Side-chain swaps in a minibinder against a 4-vinyl reductase domain protein

The surface that the binder covers is a mostly helical patch on a 4-vinyl reductase (4VR) domain-containing protein from Chloroflexota. It combines nonpolar side chains, including phenylalanine, valine and leucine, with small glycines and alanines and the polar groups of serine, glutamine and lysine.

Target sequence: MTQVQFPLPVLRKFVETLSTELGHDTATAVIKKTGLPKEWMHDDNFANLNNEQSALAYARLQSALRAYYGRGARGILLRIGTKLWSHLLEDASFGIKAQAAVIRGLPKSLRRKQALDLLGKILSANKNDITTHTLDLDLLLVDSTSPTTLKQTDDTPICFVTFGLIRECLFWAVGEEHDIEERACKAMGARQCEFKITIGG

Starting minibinder, 85 residues: SLKADHKPLFDKFMVAFKAASDEEKLEVLVYFINDFLELVDDHDPTETAEAMFEDLHKVYKRLQKEGPGADDDEILEEIGEKHLN

Nothing here is measured: all structures and effects on binding come from computational prediction. Each design makes one swap in the reference, the best binder so far, and is compared with it.

1. His57, in the binder's third helix, changes to Glu. The starting binder has no reliable placement on the target, so His57 has no contacts to assign. According to the structural model, the swap leaves binding about the same. The placement remains uncertain, and the start stays the reference.

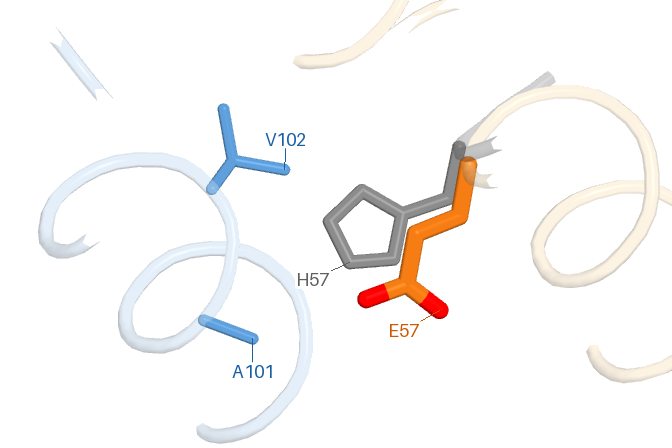
His57 to Glu near target Ala101 and Val102, with the old side chain gray, the new one orange and target residues blue. Each close-up shows one of several predicted models, with close polar atoms joined by dashes; the text follows the consensus of the predictions, so the two can differ.

2. Glu38, in the binder's second helix and likewise without defined contacts, changes to Asp. Carrying this swap, the binder is predicted to interact more strongly than the reference. It now takes a definite position, with Asp38 hydrogen bonding to target Gln99 and forming a salt bridge with target Lys121. The charge is unchanged, so the shorter side chain probably presents it better. This design becomes the reference.

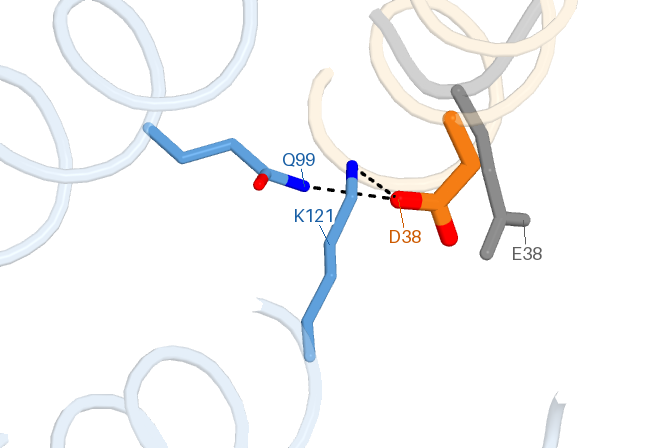
Glu38 to Asp, with target Gln99 and Lys121.

3. Val40, which rests against target Phe94 from the second helix, changes to Asp. The modeled complex suggests that this greatly loosens binding. The binder no longer docks convincingly, plausibly because a charged group is costly to bury against an aromatic ring. Val40 stays.

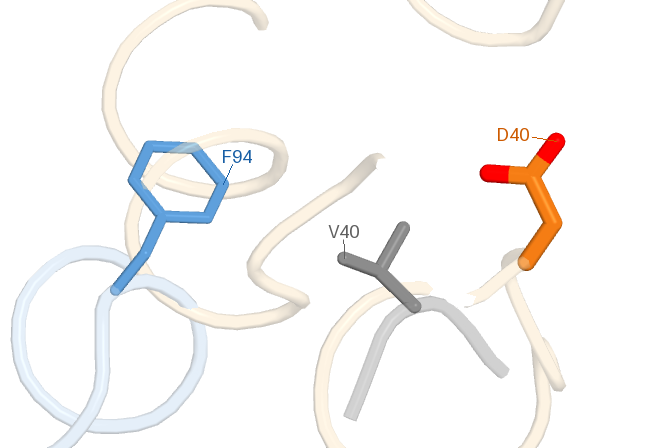
Val40 to Asp, overlaid on the reference's pose, with target Phe94.

4. Ile33, a second-helix residue that grazes target Val102, changes to Leu. With this swap, the predicted association seems to hold. Leu33 makes the same faint contact, although binder Tyr60 loses its hydrogen bond to the backbone of target Gly105. Either nonpolar shape appears adequate, and the reference keeps Ile33.

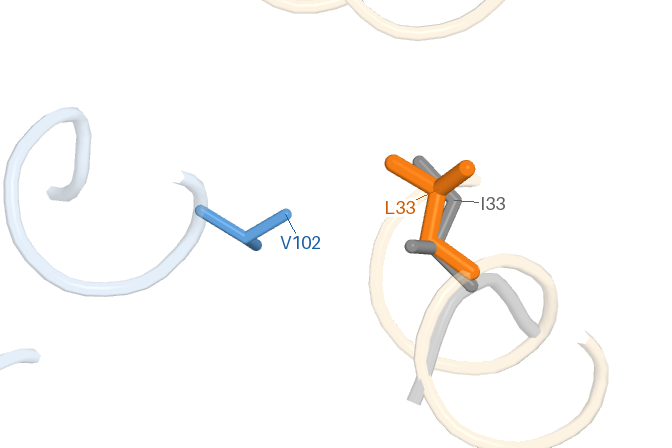
Ile33 to Leu, with target Val102.

5. Leu37, lying against target Ala98 and Gln99 from the second helix, changes to Gly. According to the model, binding decreases sharply, and no dependable docking remains. Glycine removes the packing side chain and tends to destabilize helices, and either effect could be responsible. Leu37 is retained.

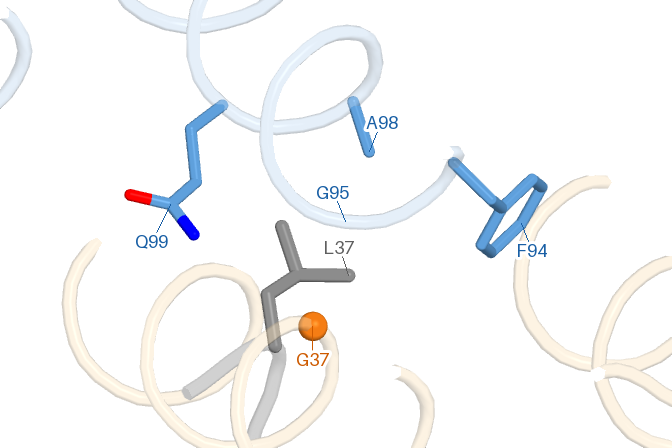
Leu37 to Gly, with target Phe94, Gly95, Ala98 and Gln99.

6. Tyr31, in the second helix and just within reach of target Gln114, changes to Phe. The binder forms a computed interaction that roughly matches that of the reference. Phe31 sits more fully against Gln114, and binder Leu37 gains contact with target Phe94. The hydroxyl seems dispensable, but the added contacts bring no clear benefit, so Tyr31 stays.

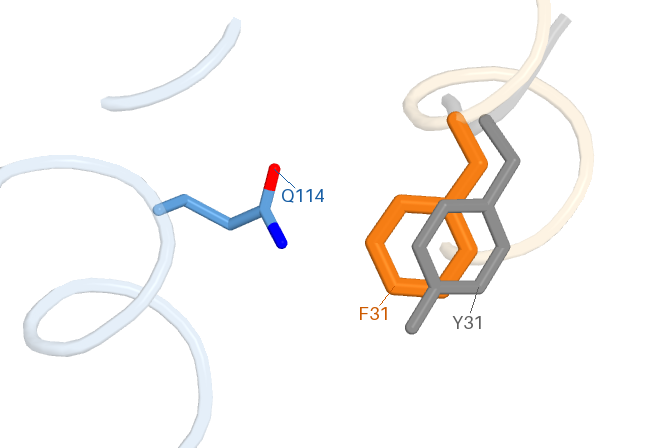
Tyr31 to Phe, with target Gln114.

7. Glu27, which leans on target Leu110 from the second helix, changes to Lys. The modeled complex suggests essentially no change in binding. Lys27 finds no lasting partner, and Pro45, in a binder loop, loses contact with target Phe94. Neither contact seems decisive, and the reference is unchanged.

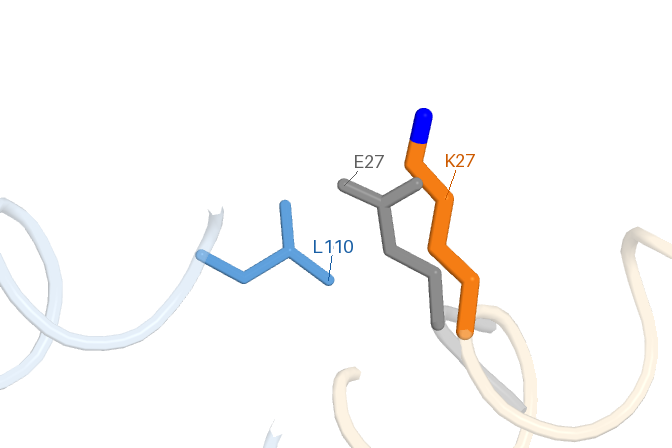
Glu27 to Lys, with target Leu110.

8. Asn34, in the second helix, changes to Ser. The asparagine hydrogen bonds to target Gln114 and, through its own backbone, to target Gln99. With serine, the modeled association appears to hold. Ser34 only brushes Gln99, so those bonds may contribute little beyond what water can supply. The reference keeps Asn34.

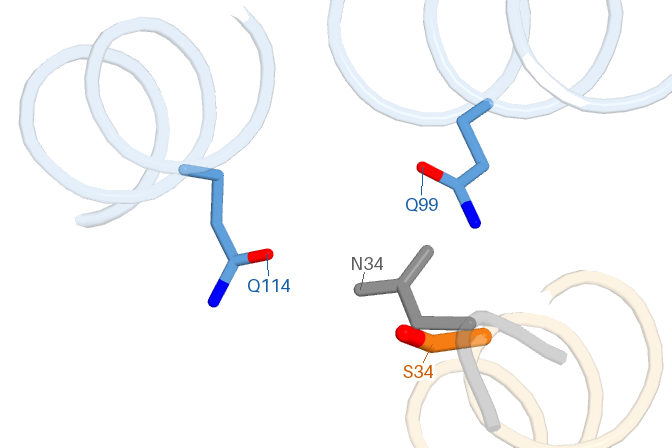
Asn34 to Ser, with target Gln99 and Gln114.

9. Glu50, which lies against target Phe94 from the third helix, changes to Asp. According to the structural model, this decreases binding, and the binder's placement becomes uncertain. The shorter side chain probably offers the ring less hydrocarbon while bringing a negative charge nearer to it. The swap is dropped.

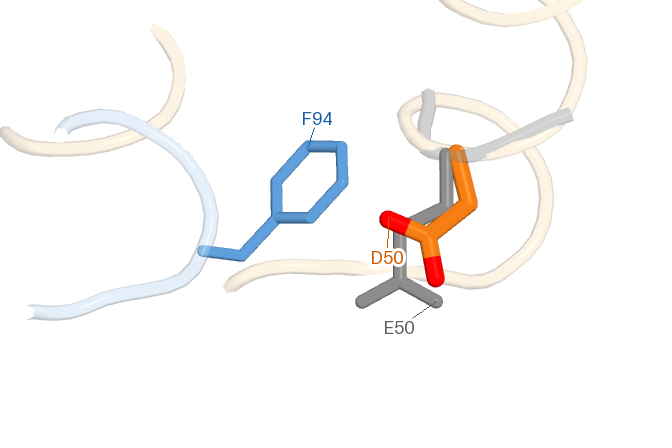
Glu50 to Asp, with target Phe94.

10. Asp41, in the second helix, changes to Met. On the target, the aspartate touches Gly95 and Lys121, hydrogen bonds to Ser93 and the Gly95 backbone, and forms a salt bridge with Lys121. Carrying Met41, the binder is expected to bind about as well as the reference. Met41 settles against target Gly95 and Ile96, while binder Leu37 reaches target Phe94. Nonpolar packing may offset the lost polar bonds. Asp41 stays.

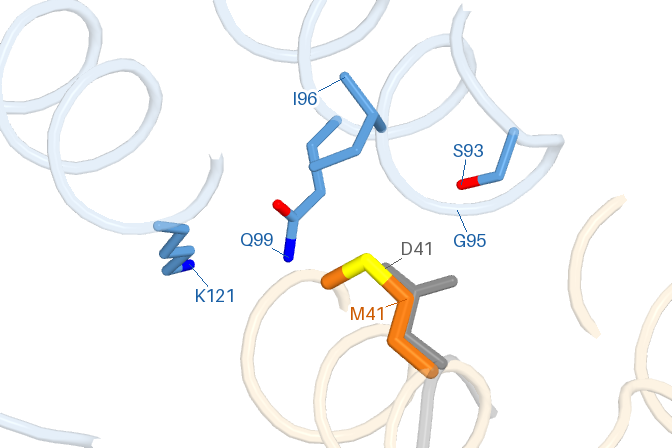
Asp41 to Met, with target Ser93, Gly95, Ile96, Gln99 and Lys121.

11. Gln64, a third-helix residue that presses on target Gly105 and hydrogen bonds to its backbone, changes to Ala. The modeled complex suggests much tighter binding. Ala64 only skims Gly105, but binder Leu26 and Tyr60 now meet target Leu106, and binder Leu37 meets target Gly95. Binder Val30 loses contact with Leu106, and Tyr60 loses its bond to Gly105. A small side chain may let the helices seat better. This design becomes the reference.

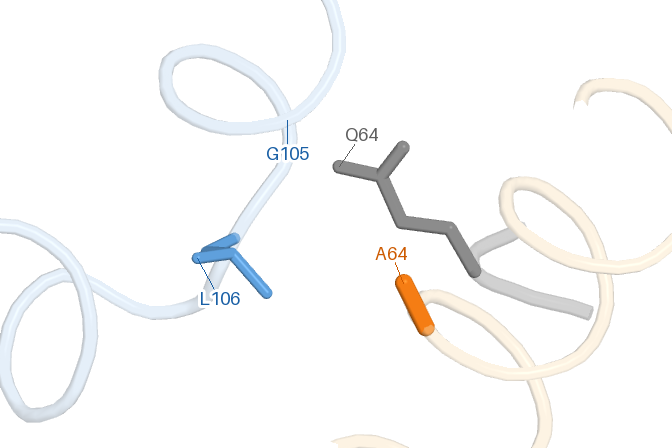
Gln64 to Ala, with target Gly105 and Leu106.

12. Binder Glu50, still against target Phe94, changes to Lys. With this swap, the predicted association seems to improve. Lys50 keeps the ring contact, while binder Asn34 loses its backbone bond to target Gln99. Taken with Asp50, this suggests that a longer hydrocarbon stretch, and perhaps a positive charge, suits the ring. Lys50 is carried forward.

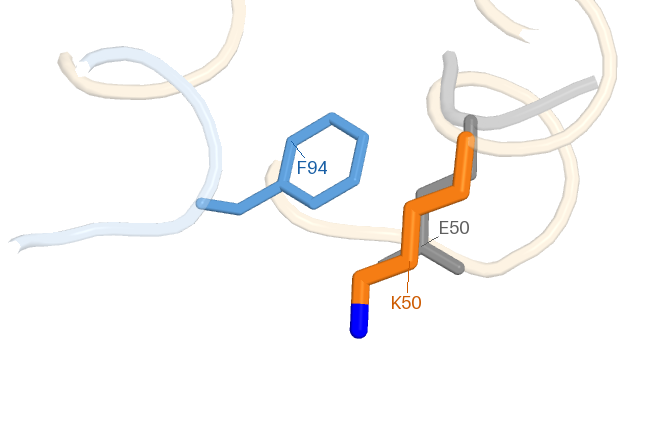
Glu50 to Lys, with target Phe94.

13. Val30, which contacts target Val102 from the second helix, changes to Glu. According to the model, binding falls steeply. Glu30 touches both Val102 and target Leu106, but binder Asp41 and Tyr60 lose their packing against target Gly95 and Leu106, respectively. The likely cost is burying a charge among nonpolar side chains. Val30 stays.

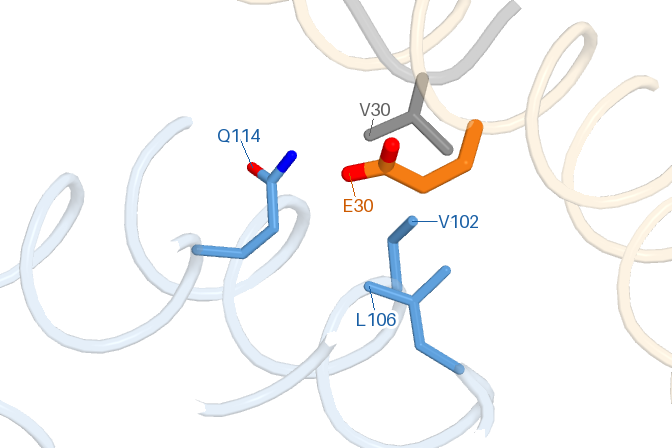
Val30 to Glu, with target Val102, Leu106 and Gln114.

14. Tyr60, in the third helix, changes to Met. The tyrosine covers target Val102, Gly105 and Leu106 and hydrogen bonds to the backbones of Val102 and Leu106. Carrying Met60, the binder forms a stronger predicted interaction than the reference. Met60 touches only Val102, and binder His57 gains contact with target Ala101. A flexible nonpolar chain may fit more easily than the bulky ring. Met60 joins the reference.

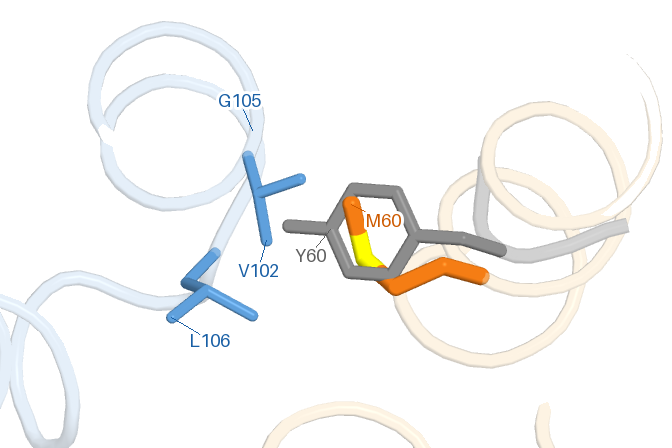
Tyr60 to Met, with target Val102, Gly105 and Leu106.

15. Binder Met60, resting on target Val102, changes to Gln. The modeled complex suggests far looser binding. Gln60 keeps that contact and adds a hydrogen bond to the Val102 backbone, while binder Asp38 loses its packing against target Lys121. Glutamine and methionine are similar in size, so polarity is the likely problem. The reference keeps Met60.

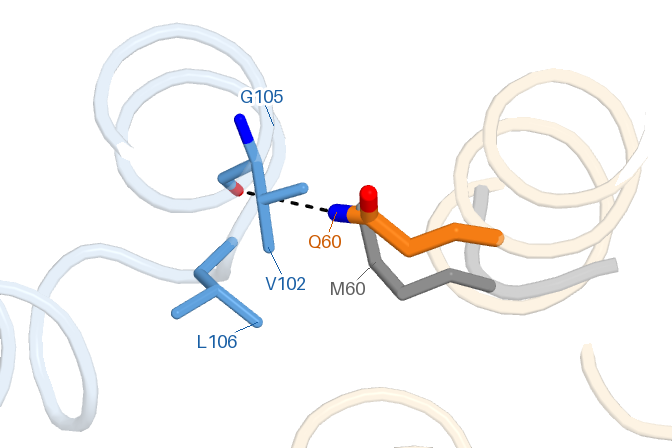
Met60 to Gln, with target Val102, Gly105 and Leu106.

The best binder overall is design 14, which combines Glu38 to Asp, Glu50 to Lys, Tyr60 to Met and Gln64 to Ala. It has a confidently modeled interface and is predicted to bind far better than the start.

Final sequence: SLKADHKPLFDKFMVAFKAASDEEKLEVLVYFINDFLDLVDDHDPTETAKAMFEDLHKVMKRLAKEGPGADDDEILEEIGEKHLN

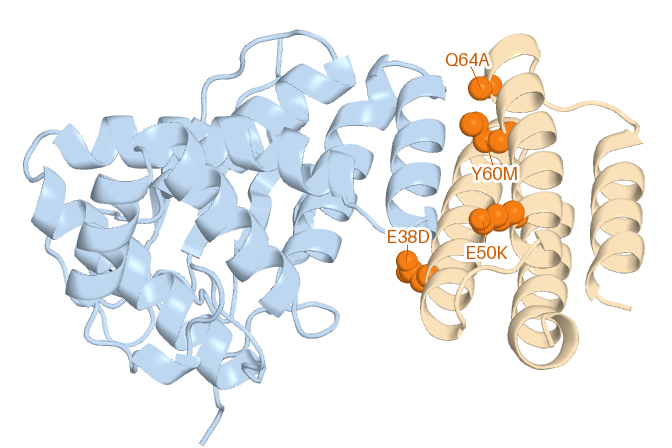
The whole final complex, with the target pale blue, the binder pale orange and side chains that differ from the start as orange spheres.

Against this target, the predictions favor a largely nonpolar face on the binder's second and third helices. Binder Val30 and Met60 cover target Val102, Leu37 lies across target Gly95, Ala98 and Gln99, and Val40 meets target Phe94. Binder Leu26 and Phe53 add further packing, though no swap tests them. Around this core, the favored side chains are a short acid at binder position 38 for target Gln99 and Lys121, a long lysine at 50 beside target Phe94, and a small alanine at 64 opposite target Gly105.

Binder positions 27, 31, 33, 34 and 41 each tolerate the one alternative tried. The predictions disfavor an acid at 30 or 40, glycine at 37, aspartate at 50 and glutamine at 60. At both 60 and 64, they prefer a suitably sized nonpolar side chain to one that hydrogen bonds to the target's backbone.